# Fitting a nanobody to a DUF4625 domain-containing protein

A binding site made mostly of β-strands poses a mixed chemical problem. Exposed backbone groups need precisely placed hydrogen-bond partners, while greasy, polar and charged side chains sit close together, each with different needs. Our target, a DUF4625 domain-containing protein, offers such a surface, and our binder is a nanobody.

The target sequence: MRMILISFFLPLLFLSCSREKQVDFRIYDLDIYSIPIDEESTQQEVYASAKVEGFKTISENGNYKFHILLEADLITPDNKVVQSIARLDTTGVQSEKFGKYLNLEVSFILDEKYPLGKYQILLRGKDLMNNKVSEKRQEFTLD

The starting nanobody: EVQLVESGGGLVQAGGSLRLSCVASGIPISNNKMAWYRQPPGNERDWVATIRPLRTEYADSVKGRFTVSRDNAKNTLYLQMNSLEPEDTATYYCWDNAMDIWGQGTLVTVSS

In silico complex, binder last:
Amino acid sequence: MRMILISFFLPLLFLSCSREKQVDFRIYDLDIYSIPIDEESTQQEVYASAKVEGFKTISENGNYKFHILLEADLITPDNKVVQSIARLDTTGVQSEKFGKYLNLEVSFILDEKYPLGKYQILLRGKDLMNNKVSEKRQEFTLD
Amino acid sequence: EVQLVESGGGLVQAGGSLRLSCVASGIPISNNKMAWYRQPPGNERDWVATIRPLRTEYADSVKGRFTVSRDNAKNTLYLQMNSLEPEDTATYYCWDNAMDIWGQGTLVTVSS
């Protein structure tokens, strides 16, 4: 009695073994910090720094290109939203493939009208090559 | 390709001035965090200055003598170095945060 069970399962194993994990478009390692404009001012420069990966690159004329839009929304302690308080539109073109991630940073000024307390940043990303979106929320304290 | 190319280094006497340039290609620099570093002969690379959209920052050793700026139309970062001292002798490097890339460096030699 001959049982040949191996031949029909082998193609599925090869497909599984050859499949590379696709990294989704995402924002991670969001770090928020602020620095006073000067010692006499209550104005703060706020920086939102993050890593972005999984962005699509387009191959064109022997080059690779990406295009990413970042926007930051500010949520105040009393839940008011300042939409798009900071924006970064960035692109890159090179003959070699890009690395795994980009370091991106947006910044804005909070003047003395903004009360002390707990704020949030909603960092919204859009991959302009394929219209995929991602967001990351982070609290910070203005004190 | 994305590339940073420094230029403007050379030999200068103490008390003199130099202007370094860093031309970026393949990526706009107008809103990027960028920096100048320097590596003195036989030493580690030291931070010199950082530029961001809203602020500039300087190492204590160069405050008041060096000025970082950029020309967005030329996609170029500058370092104006005044009142140069022999301890400013180093290879100066431009760095871009977004791509974590460096230029090749430009040598500055300050003689007594």

Residues are numbered sequentially along each chain, without an antibody numbering scheme. Every structure here, and every verdict on whether binding rises, falls or holds, is computed rather than measured. Each candidate is one mutation away from the incumbent, the best design so far.

1. Should R55T, in CDR2, count as a downgrade from the starting design? No, it is predicted to be a lateral move. Binder R55 lies against target I35 and forms a salt bridge with target E45. Threonine gives these up but hydrogen-bonds to target Y47, while binder R52 and L54 pick up contact with I35 and E45. These changes may offset one another, and the starting design stays.

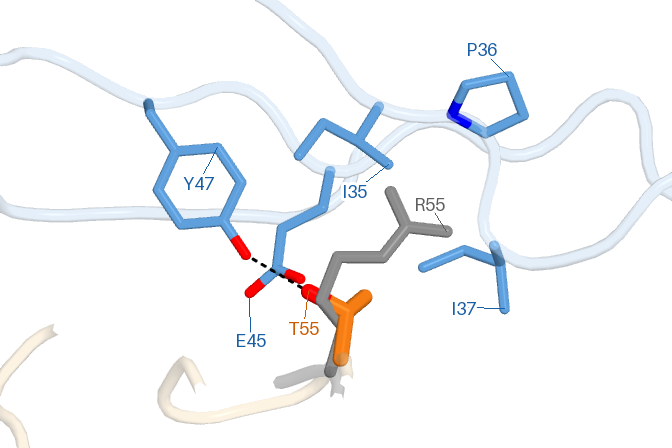
R55T near target I35, E45 and Y47, with the old side chain in gray, the new one in orange and target residues in blue. Here and below, any dashes link polar atoms that lie close in one sampled model; a bond that most other predictions lack is treated as absent in the text.

2. Does R52F, also in CDR2, sacrifice binding strength? Yes, predicted strength drops. The arginine rests against target Y47, hydrogen-bonds to target Y33 and pairs with the negative charge of target E105. Phenylalanine keeps only the Y47 contact, probably because a nonpolar ring has little to offer the other partners. R52 stays.

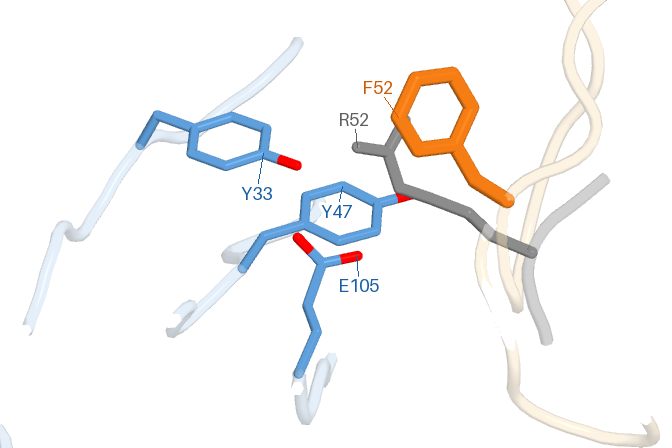
R52F beside target Y33, Y47 and E105.

3. What happens to binding if we go with P53Q, next door in CDR2? It is predicted to improve. Proline only grazes target S107, whereas glutamine hydrogen-bonds to the target backbone at E105 and S107, bonds to the S107 side chain and lies against V106. Its amide can both donate and accept hydrogen bonds, which likely suits this exposed stretch of strand. This candidate becomes the incumbent.

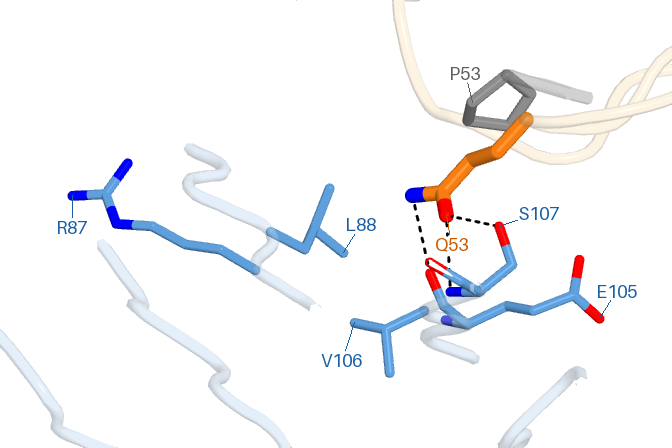
P53Q with target R87, L88, E105, V106 and S107.

4. Is I27T, in CDR1, a step down from the incumbent? No, the prediction puts them about level. Isoleucine sits at the fringe of target T91 and G92, and threonine adds a hydrogen bond to the T91 backbone. Meanwhile, binder Q53 loses its bond to the backbone of target E105, which may cancel the gain. I27 is kept.

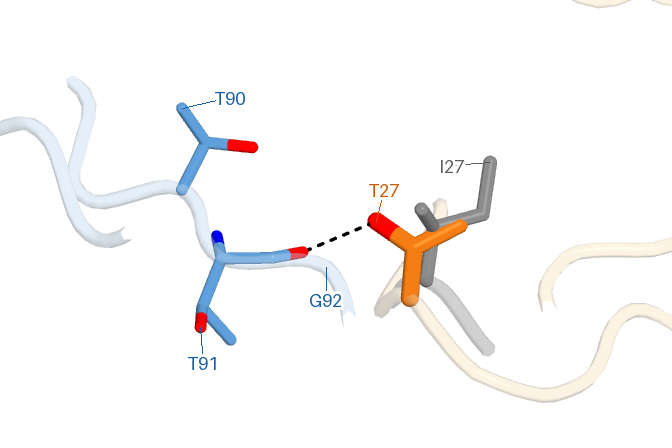
I27T alongside target T90, T91 and G92.

5. Does A98V, in CDR3, cost binding strength? No, computed strength improves. Both residues pair backbone to backbone with target N103, but valine also reaches the flanking L102 and L104. Covering these greasy side chains is the likely benefit, and valine's branched shape is well suited to strand geometry. The incumbent now carries V98 along with Q53.

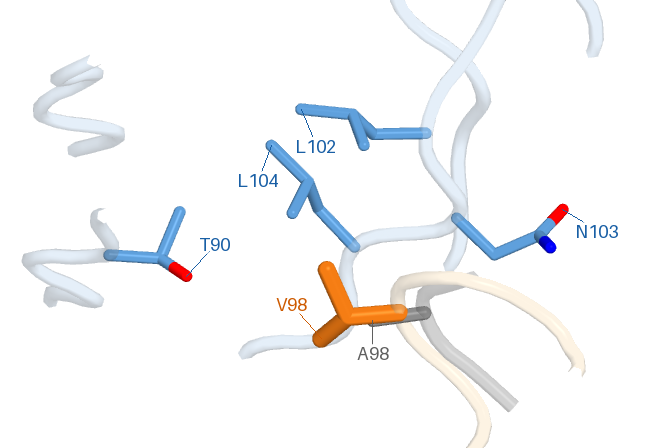
A98V among target T90, L102, N103 and L104.

6. What becomes of binding with G26P, in CDR1? It gets far weaker in the prediction. Glycine makes a backbone hydrogen bond with the backbone of target V93, and proline merely leans on that residue. Proline has no amide hydrogen to donate and restricts the chain's shape, and either property could explain the loss. G26 stays.

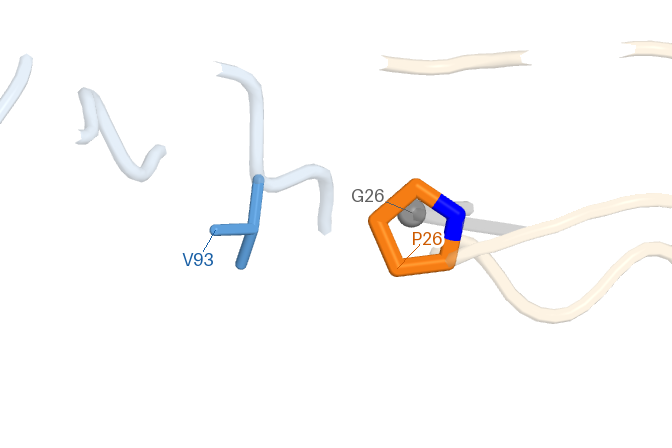
G26P next to target V93.

7. Should we consider R52Y, back in CDR2, a downgrade? Yes, it is predicted to be a large one. Tyrosine keeps contact with target Y47 but loses the hydrogen bond to Y33 and the salt bridge to E105. Binder Q53 also lets go of the E105 backbone. Together with R52F, this suggests that an aromatic ring, even with a hydroxyl, cannot replace arginine's charge and reach. The incumbent stands.

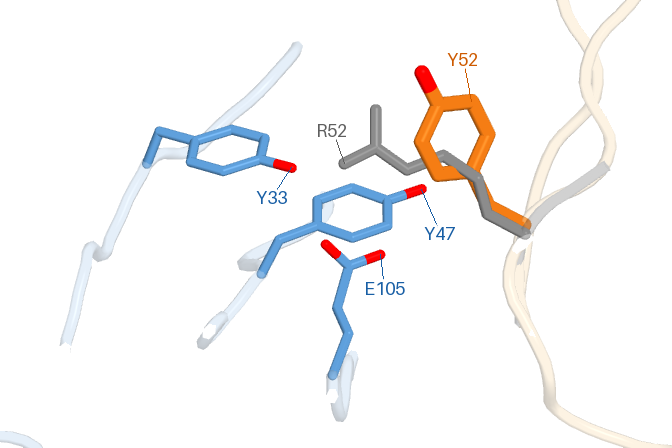
R52Y with target Y33, Y47 and E105.

8. Does V98T give up binding strength in CDR3? No, modelled strength is preserved. Threonine, similar in shape to valine, retains the backbone pairing with target N103 and the contact with L102. It loses touch with target L104 but adds a side-chain hydrogen bond to the N103 backbone, apparently an even trade. V98 remains.

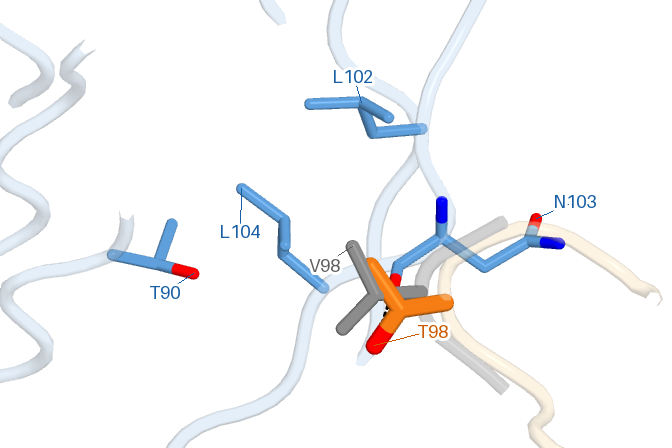
V98T near target L102, N103 and L104.

9. How does binding respond to L54K, in CDR2? It is expected to weaken. Leucine nestles against target E45, S107 and F108, while lysine only brushes E45 and forms no salt bridge with it. Binder Q53 also loses its bond to the target E105 backbone. Nonpolar contact seems more useful here than a positive charge, and L54 is retained.

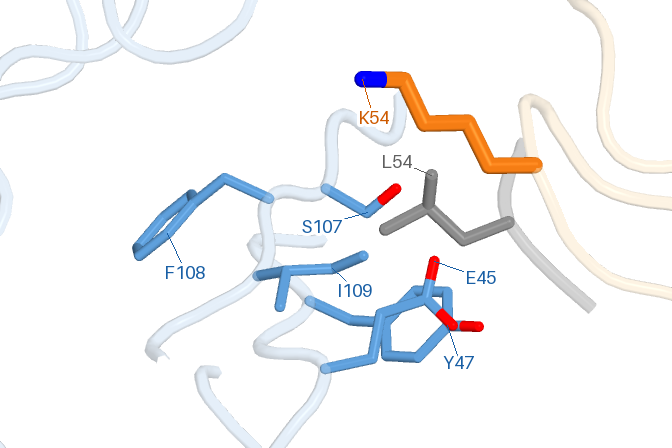
L54K among target E45, S107, F108 and I109.

10. Is N97G, in CDR3, a downgrade from the incumbent? Yes, predicted binding falls. The local contacts do not explain why, since both residues hydrogen-bond to target N103 through their backbone. Glycine may loosen the loop, and a distant bond from the backbone of binder V2 to target Q94 also disappears. N97 stays.

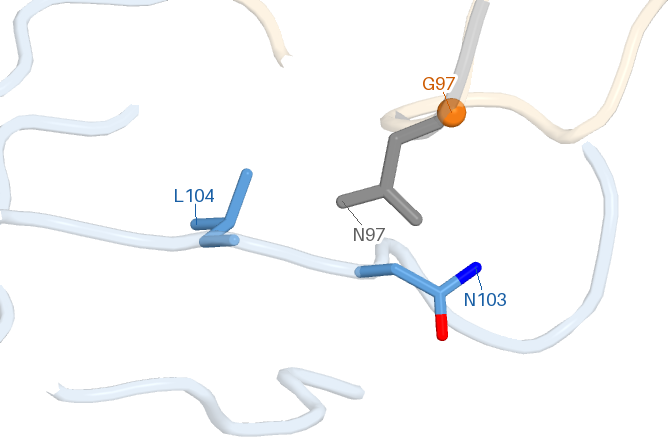
N97G beside target N103 and L104.

11. Does V98Y, in CDR3, sacrifice strength? No, it is predicted to hold. Tyrosine keeps valine's contacts, extends to target F66 and T90, and hydrogen-bonds to T90 and the T91 backbone, while binder P28 loses contact with T91. Valine, threonine and tyrosine all reach target L102 and fare alike, so that shared contact may matter more than the extras. The incumbent keeps V98.

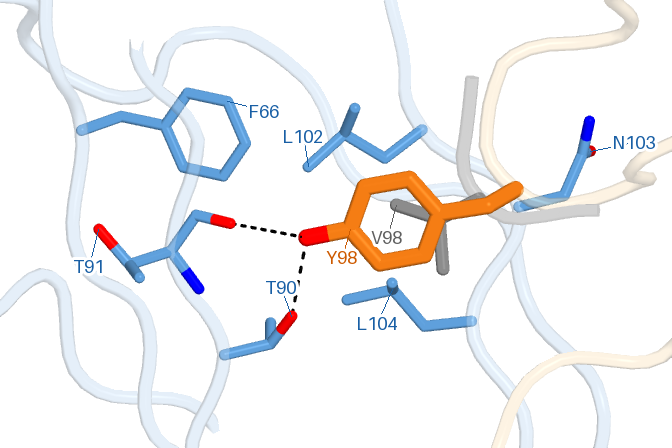
V98Y with target F66, T90, T91, L102 and L104.

12. What happens if we choose I27L, in CDR1? Very little, as computed binding is roughly unchanged. Isoleucine skims target T91, and leucine makes only glancing contact with target F66, T90 and T91. Rearranging a greasy side chain probably matters little when it is so loosely engaged. I27 stays.

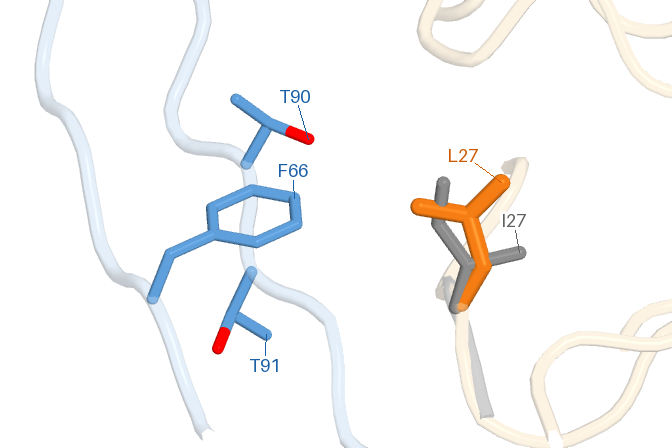
I27L near target F66, T90 and T91.

13. Would P28T, also in CDR1, be a downgrade? No, it is a predicted upgrade. Proline simply rests on target T91, whereas threonine hydrogen-bonds to the T91 backbone through both its own backbone and its hydroxyl. Replacing proline frees an amide hydrogen, which plausibly allows this strand-like pairing. Elsewhere, binder R55 gains a bond to target Y47, while binder Q53 and L54 lose some contact with target S107. T28 joins the incumbent.

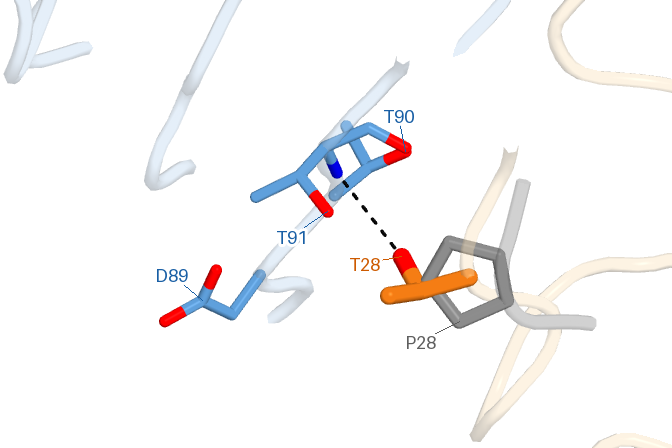
P28T alongside target D89, T90 and T91.

14. Is any strength lost with N32D, in CDR1? No, predicted strength is about the same. Asparagine and the similarly sized aspartate both scarcely reach target L88 and T90, so the new charge probably has little to act on. N32 is kept.

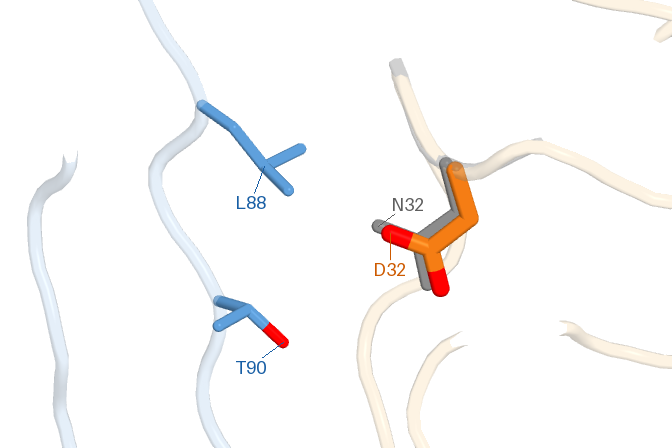
N32D beside target L88 and T90.

15. What does N32W do to binding at that same position? It makes predicted binding far weaker. Unlike asparagine, tryptophan presses against target T90 and hydrogen-bonds to it. Some contacts appear elsewhere too, but binder V2, Q53 and R55 lose hydrogen bonds to target Q94, E105 and Y47, respectively. The bulky ring may shift how the whole nanobody sits. The mutation is dropped.

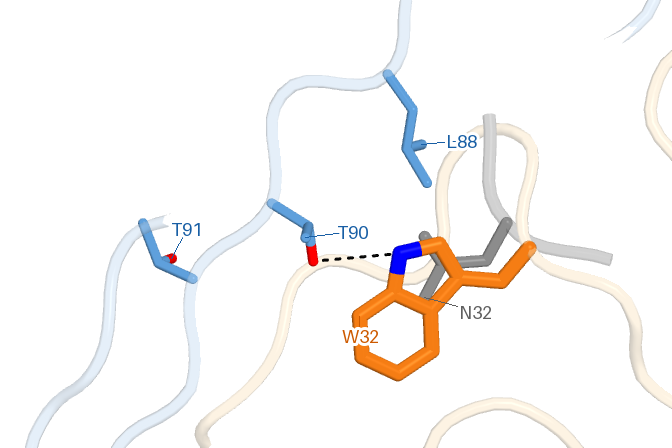
N32W with target L88, T90 and T91.

The best design overall is candidate 13, which combines P28T, P53Q and A98V. It is predicted to bind far better than the starting nanobody, and its interface is modelled with confidence.

Its sequence: EVQLVESGGGLVQAGGSLRLSCVASGITISNNKMAWYRQPPGNERDWVATIRQLRTEYADSVKGRFTVSRDNAKNTLYLQMNSLEPEDTATYYCWDNVMDIWGQGTLVTVSS

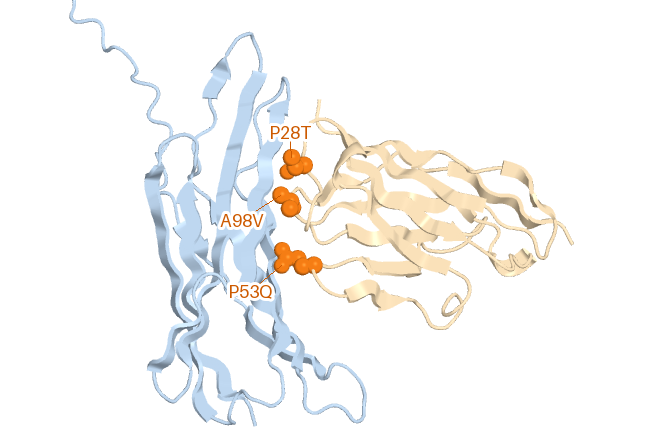
The final complex, with the target in pale blue, the binder in pale orange and side chains that differ from the start as orange spheres.

The predictions favor a binder that hydrogen-bonds to the backbone of this target's strands. Binder G26, T28 and V98 pair with target V93, T91 and N103, respectively, while a glutamine at binder position 53 reaches the target backbone with its side chain. Position 98 does better with something larger than alanine that touches target L102, and valine is enough. In CDR2, the favored residues also include arginine at 52, facing target Y33 and E105, and a nonpolar leucine at 54, against target F108. Binder positions 27 and 55 tolerate the replacements tried.

The predictions argue against proline at binder positions 26, 28 and 53, aromatic rings at 52, lysine at 54, glycine at 97 and tryptophan at 32, where a small polar residue does better. Extra contacts alone do not promise better predicted binding, so weigh each one against what changes across the rest of the interface.